Editing an antibody Fv against a Streptomyces Fic family toxin

The surface this antibody covers is a patch of helices, rich in alanine and leucine, bordered by charged side chains and loops and reaching to the end of the protein chain. It belongs to the toxin component of a Fic family toxin-antitoxin system from Streptomyces, of which the sequence shown may be a single domain.

Target: MDLTIDLPWLLELARTQLGDPDVTDWGALEAARARHCFRVMDGLIYDQPHHRAAALFHSLCRVPALEHSNALFGITVAAGYLHASGRTARFTAKEAADLAEQVTAGDVDIRALADTLKEWTERA

Starting Fv: VH: EVQLVQSGAEVKKPGESLRISCKGSGYTSTVYDIEWVRQMPGKGLEWMGDIYLYNKKTNYSPSFQGHVTISADKSISTAYLQWSSLKASDTAMYYCARGPEFFPFLFLYWGQGTLVTVSS VL: DIVMTQTPLSLPVTPGEPASISCKSSQSFSPNEEFSGFLTWYLQKPGQSPQLLIYWVSNRASGVPDRFSGSGSGTDFTLKISRVEAEDVGVYYCQNSLDLPITFGQGTKLEIK

All structures and outcomes here are computed from models of the interface, and none is measured. Binder residues carry H: for the heavy chain or L: for the light chain, while target residues have no prefix. Numbering is sequential along each chain and follows no antibody scheme. Each trial edits the best design so far, called the reference, and is compared with it.

1. Should L:N32D be made, recognition of the target is predicted to deteriorate. L:N32, in CDR-L1, rests against the target's E101. The variant cannot be placed reliably, but swapping a neutral amide for a carboxylate beside a glutamate plausibly causes repulsion. The starting design remains the reference.

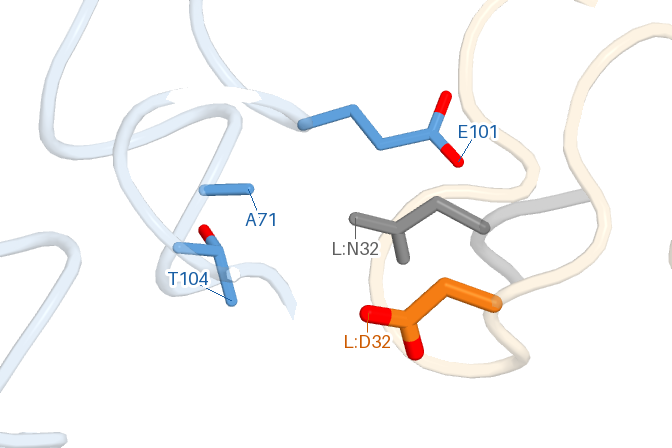
L:N32D is shown with target A71, E101 and T104, with the old side chain in gray, the new one in orange and target residues in blue. In every panel, a dashed line is a polar contact in that particular model; some don't hold up in repeat predictions, and the text doesn't count them.

2. With L:F35S on the binder, predicted binding is down against the reference. This CDR-L1 phenylalanine lies on a nonpolar patch formed by A71, L72, A97 and A100. No dependable pose emerges for the serine variant, though so small and polar a side chain would probably leave much of the patch uncovered. The edit is dropped.

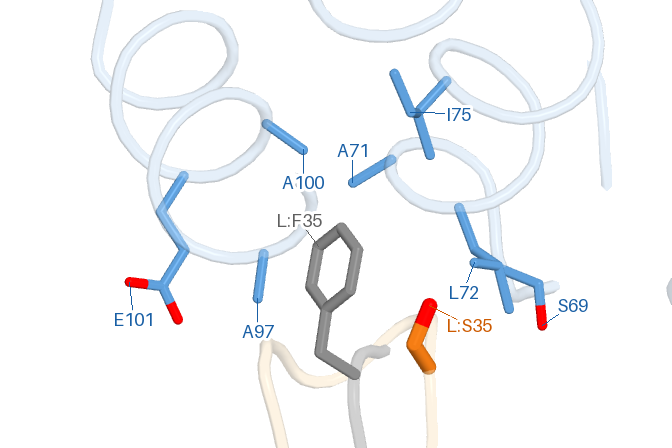
L:F35S, laid onto the earlier design's pose, is shown with target S69, A71, L72, I75, A97, A100 and E101.

3. The computed affinity of the L:F35D variant comes out behind the reference. Its binding geometry is also uncertain. Aspartate removes the same ring and brings a charge to alanine and leucine side chains that cannot replace its hydrogen bonds to water, a likely added cost. L:F35 stays.

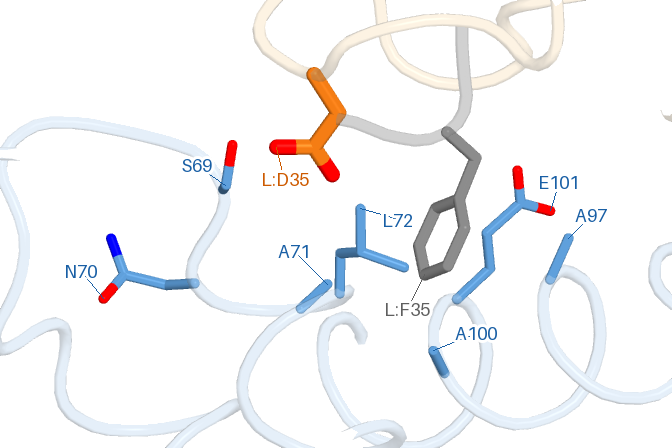
L:F35D, laid onto the earlier design's pose, is shown with target S69, N70, A71, L72, A97, A100 and E101.

4. Per the model, binding after H:F102Q moves downward. H:F102, in CDR-H3, lies across A79, G80 and H83, where the small alanine and glycine let a ring approach the helix closely. The new contacts are unresolved, but a flexible, polar glutamine is presumably a poor substitute for that flat nonpolar face. The reference is unchanged.

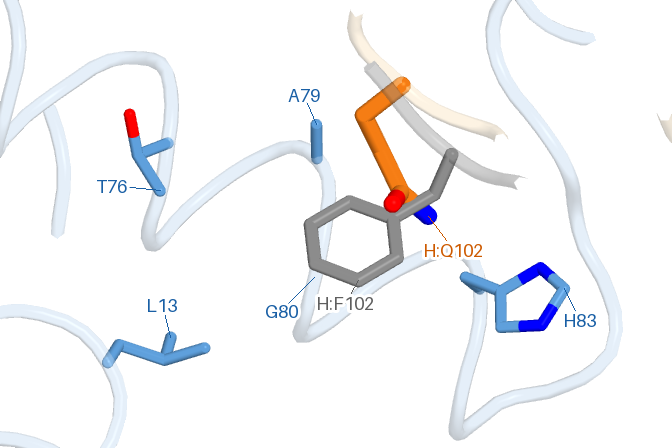
H:F102Q is shown with target L13, T76, A79, G80 and H83.

5. Introduced together, H:Y52N and L:F35W are a roughly neutral change for predicted binding. In the reference, H:Y52 of CDR-H2 leans on R90 and L:F35 covers its nonpolar patch. Tryptophan may preserve the cover that serine and aspartate could not, but without a trustworthy pose or separate variants, the two edits could also be offsetting each other. Neither is kept.

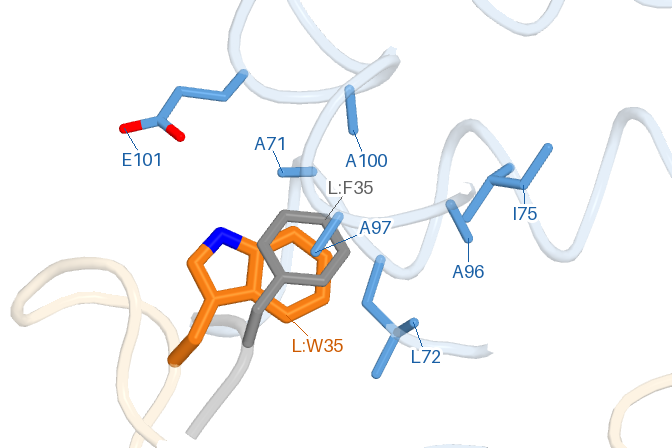
L:F35W is shown with target A71, L72, I75, A96, A97, A100 and E101.

6. Combining H:E101R, H:F102V and L:N32E produces looser predicted binding than the reference. The original heavy-chain pair both touch H83, with the ring also covering A79 and G80, while L:N32 meets the target's E101. The model settles on no clear arrangement. A reversed charge, a lost ring and an acid beside an acid could each contribute, and all are discarded.

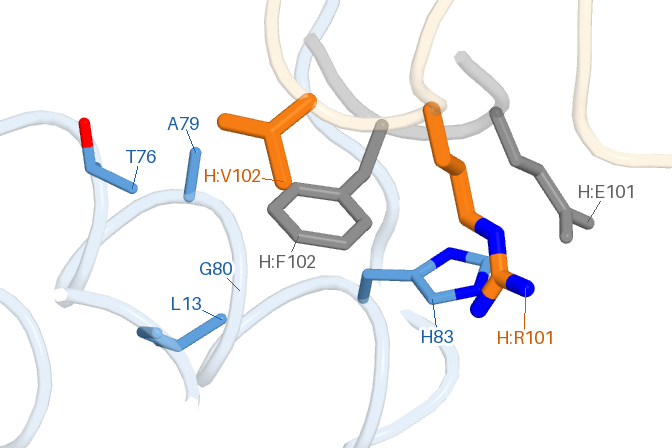
H:F102V and H:E101R are shown with target L13, T76, A79, G80 and H83.

7. Should H:F102N be made, recognition of the target is expected to weaken. As with glutamine, an amide replaces the ring over A79, G80 and H83, and the variant's pose is uncertain. Shortening the amide offers no rescue, which suggests that the site wants the shape and nonpolar surface of phenylalanine. H:F102 stays.

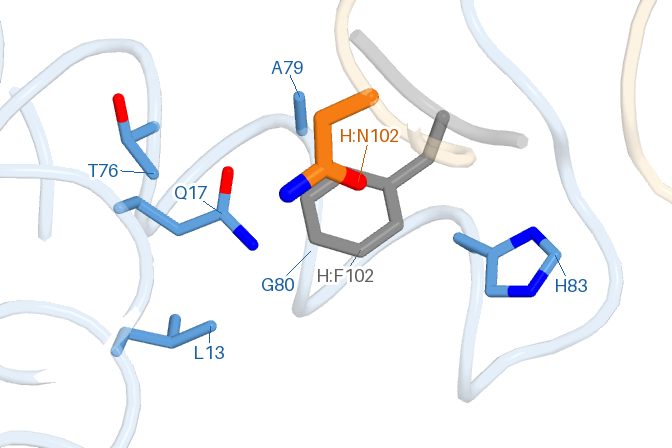
H:F102N is shown with target L13, Q17, T76, A79, G80 and H83.

8. With H:E101L on the binder, modelled binding falls below the reference. This CDR-H3 glutamate sits against H83, and where leucine would sit is unclear. A carboxylate can make polar interactions with histidine that leucine cannot, so a greasier side chain need not help here. The edit is set aside.

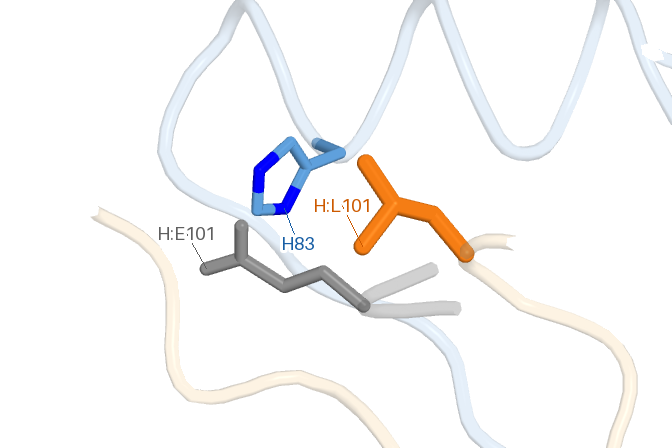
H:E101L is shown with target H83.

9. The predicted affinity of the variant carrying H:V31N and L:L98Y comes out ahead of the reference. Both positions keep their partners: H:N31 in CDR-H1 touches T88, and L:Y98 in CDR-L3 lies against A93 and K94, retaining a backbone-to-backbone hydrogen bond with K94. The pose shifts, however. H:Y52 reaches A124, and H:N55 and L:E34 gain hydrogen bonds to the backbones of R123 and S69 respectively, while H:F105 leaves A93. The gain may come from this reseating, and neither edit can be credited alone. Both enter the new reference.

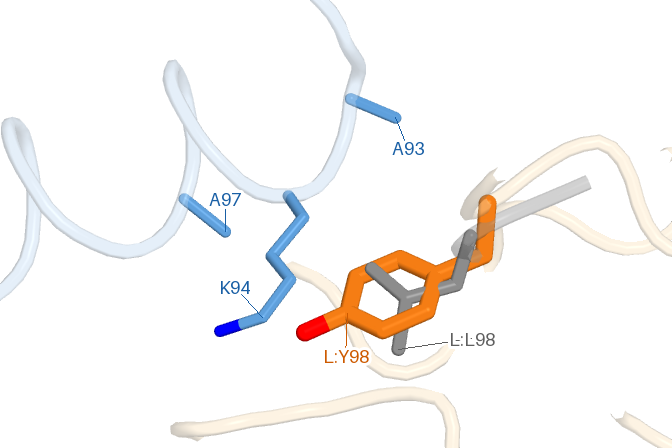
L:L98Y is shown with target A93, K94 and A97.

10. Per the model, binding after L:N59I stays about level. The CDR-L2 asparagine only grazes L18 and G19, whereas isoleucine settles against L18. Meanwhile L:F35 loses contact with L72 and I75, so a nonpolar contact gained at the edge may be balanced by packing lost elsewhere. L:N59 is retained.

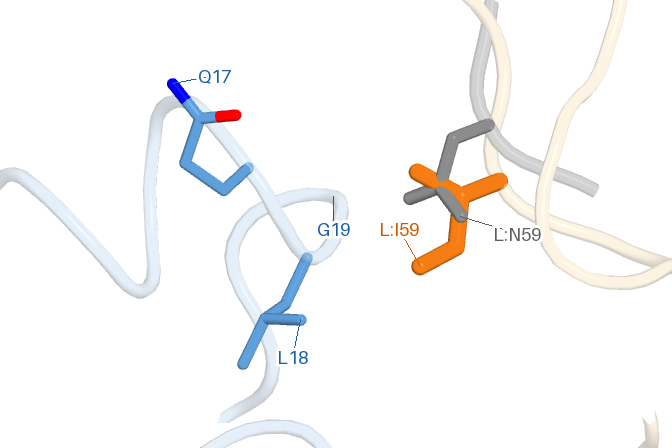
L:N59I is shown with target Q17, L18 and G19.

11. Introduced into this binder, L:E34D is a large setback for predicted binding. L:E34, in CDR-L1, hydrogen bonds to the backbone of S69 and N70 and rests against those residues and A71, where a target loop enters a helix. Aspartate keeps the charge but is one methylene shorter. It may not reach its partners from this loop as it stands, although there is no reliable pose to confirm that. The edit is rejected.

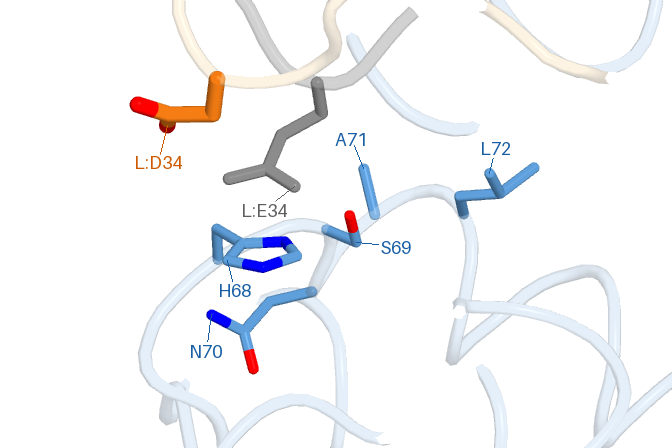
L:E34D, laid onto the earlier design's pose, is shown with target H68, S69, N70, A71 and L72.

12. Making H:P104G, L:P31D and L:E34D together produces predicted binding about equivalent to the reference. L:D34 now hydrogen bonds to the backbone of N70, A71 and L72 and touches S69, A71 and L72. L:D31 loses the proline's contacts with A97 and E101, and H:104 has no lasting target contact as either residue. Removing prolines may let the loops adjust to the shorter acid, though which companion edit matters is unknown. An edit's cost evidently depends on its context. The reference stands.

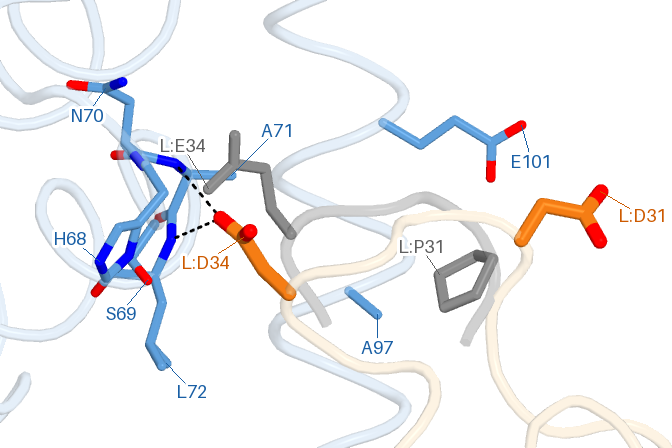
L:E34D and L:P31D are shown with target H68, S69, N70, A71, L72, A97 and E101.

13. Should H:F102Y be made, recognition of the target is predicted to decline. In the current reference, the phenylalanine covers A79 and G80. Tyrosine keeps the ring and adds only a hydroxyl, which may lack room or a hydrogen-bond partner, though the variant's pose is too uncertain to tell. Aromatic character alone seems insufficient, and H:F102 stays.

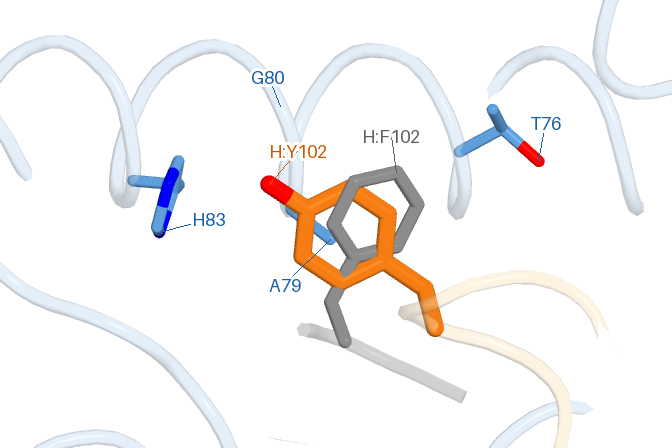
H:F102Y is shown with target T76, A79, G80 and H83.

14. With L:N59Q and L:Y98V on the binder, computed binding drops below the reference. L:Q59 skims L18 and G19 much as asparagine does. L:V98 touches A93 and makes a backbone hydrogen bond with it, but loses tyrosine's packing and hydrogen bond with K94. L:D99 also leaves K94, H:Y52 leaves A124, and H:N55 loses its bond to R123. The short, branched valine is the likelier cause, though it is not tested alone. Neither edit is kept.

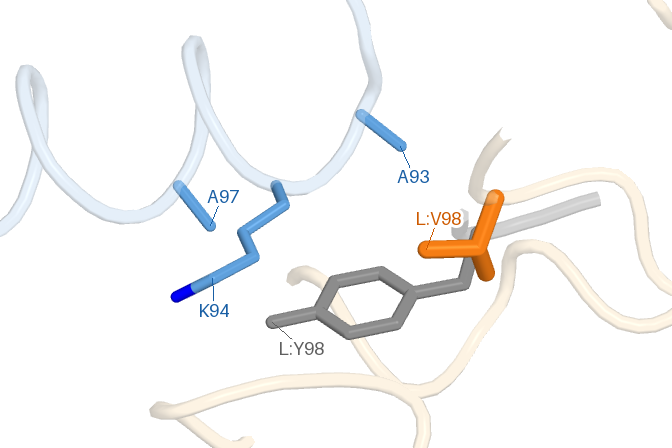
L:Y98V is shown with target A93, K94 and A97.

15. The modelled affinity of the L:S36P variant comes out ahead of the reference. Serine at this CDR-L1 position has no persistent target contact, whereas proline sits against L72. L:N32 gains a hydrogen bond to the target's E101, although L:E34 loses its hold on S69 and H:Y52 leaves A124. Proline plausibly adds nonpolar contact while steadying the loop. This variant becomes the reference.

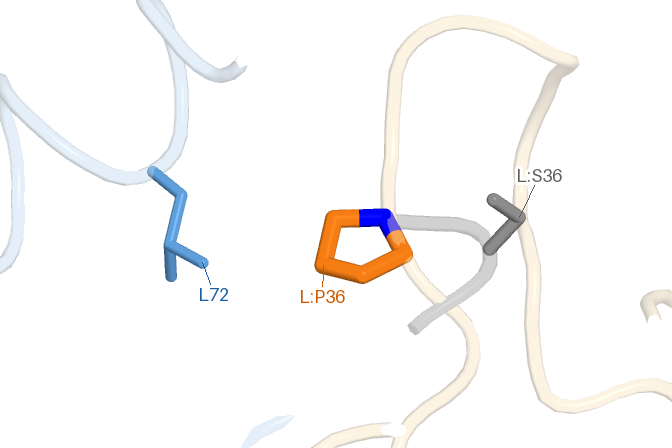
L:S36P is shown with target L72.

16. Per the model, binding after L:Y55E and L:Y98F moves downward. The framework residue L:Y55 lies against Q17 and hydrogen bonds to the backbone of T16 and Q17, and glutamate maintains none of this. L:F98 preserves tyrosine's packing and backbone bonds with A93 and K94. Elsewhere, H:N31 reaches H83 and L:E33 and L:E34 bond to the S69 backbone, but L:N32 loses its bond to E101 and L:L100 leaves T92. The contacts point toward L:Y55E as the cost without isolating it. Both edits are dropped.

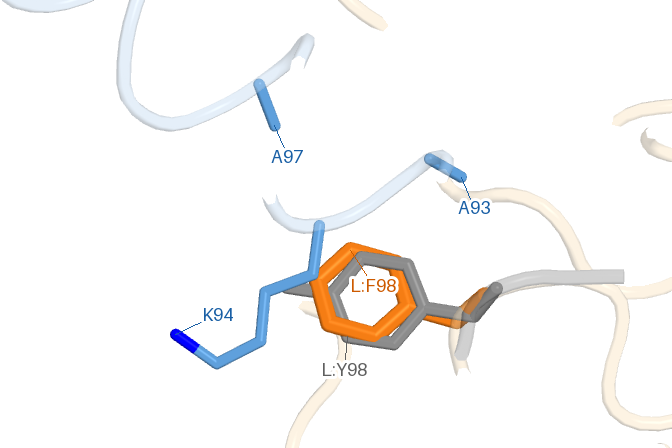
L:Y98F is shown with target A93, K94 and A97.

17. Introduced together, L:P31K, L:F38M and L:Y98W are an improvement for predicted binding. L:K31 keeps the proline's contact with A97 and adds salt bridges to the target's D98 and E101. L:M38 covers L72 and A93 as phenylalanine does, and L:W98 retains the packing and backbone bonds at A93 and K94 while extending to A97. H:K57 gains a hydrogen bond to the A124 backbone, and L:E33 and L:E34 to that of S69, while L:N32 loses its bond to E101 and L:F35 leaves A100. Complementary charge and a broader ring are plausible reasons for the gain, but their shares cannot be separated. All three edits are carried forward.

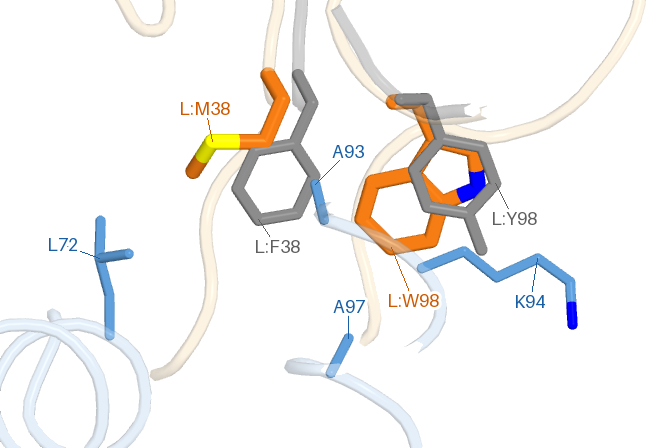
L:Y98W and L:F38M are shown with target L72, A93, K94 and A97.

This last variant is the best overall, differing from the start by H:V31N, L:P31K, L:S36P, L:F38M and L:L98W. It is predicted to bind far better than the starting design, with moderate confidence in the modelled interface.

Final Fv: VH: EVQLVQSGAEVKKPGESLRISCKGSGYTSTNYDIEWVRQMPGKGLEWMGDIYLYNKKTNYSPSFQGHVTISADKSISTAYLQWSSLKASDTAMYYCARGPEFFPFLFLYWGQGTLVTVSS VL: DIVMTQTPLSLPVTPGEPASISCKSSQSFSKNEEFPGMLTWYLQKPGQSPQLLIYWVSNRASGVPDRFSGSGSGTDFTLKISRVEAEDVGVYYCQNSWDLPITFGQGTKLEIK

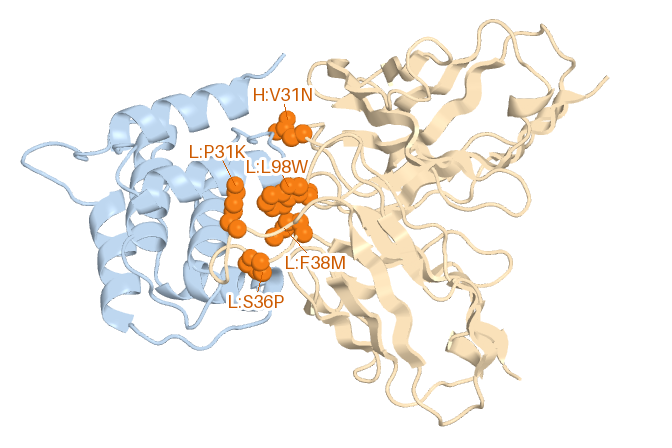
The final complex is shown with the target in pale blue, the binder in pale orange and the side chains that differ from the start as orange spheres.

Against this target, the predictions favor nonpolar cover on the helices: a large aromatic at L:35 over A71, L72 and A97, proline at L:36 against L72, and phenylalanine at H:102 over A79, G80 and H83. They favor a bulky ring at L:98 beside A93 and K94, and lysine at L:31 facing D98 and E101, although both are supported only by combined edits.

The favored polar contacts are glutamate at L:34 on the backbone around S69 and N70, glutamate at H:101 beside H83, and probably tyrosine at L:55 by T16 and Q17. The salt bridge from H:D33 to R90 appears in both the starting and final models but is never tested. The predictions argue against an acid at L:32, small polar residues at L:35, amides or even tyrosine at H:102, leucine at H:101, and shortening L:E34 on its own.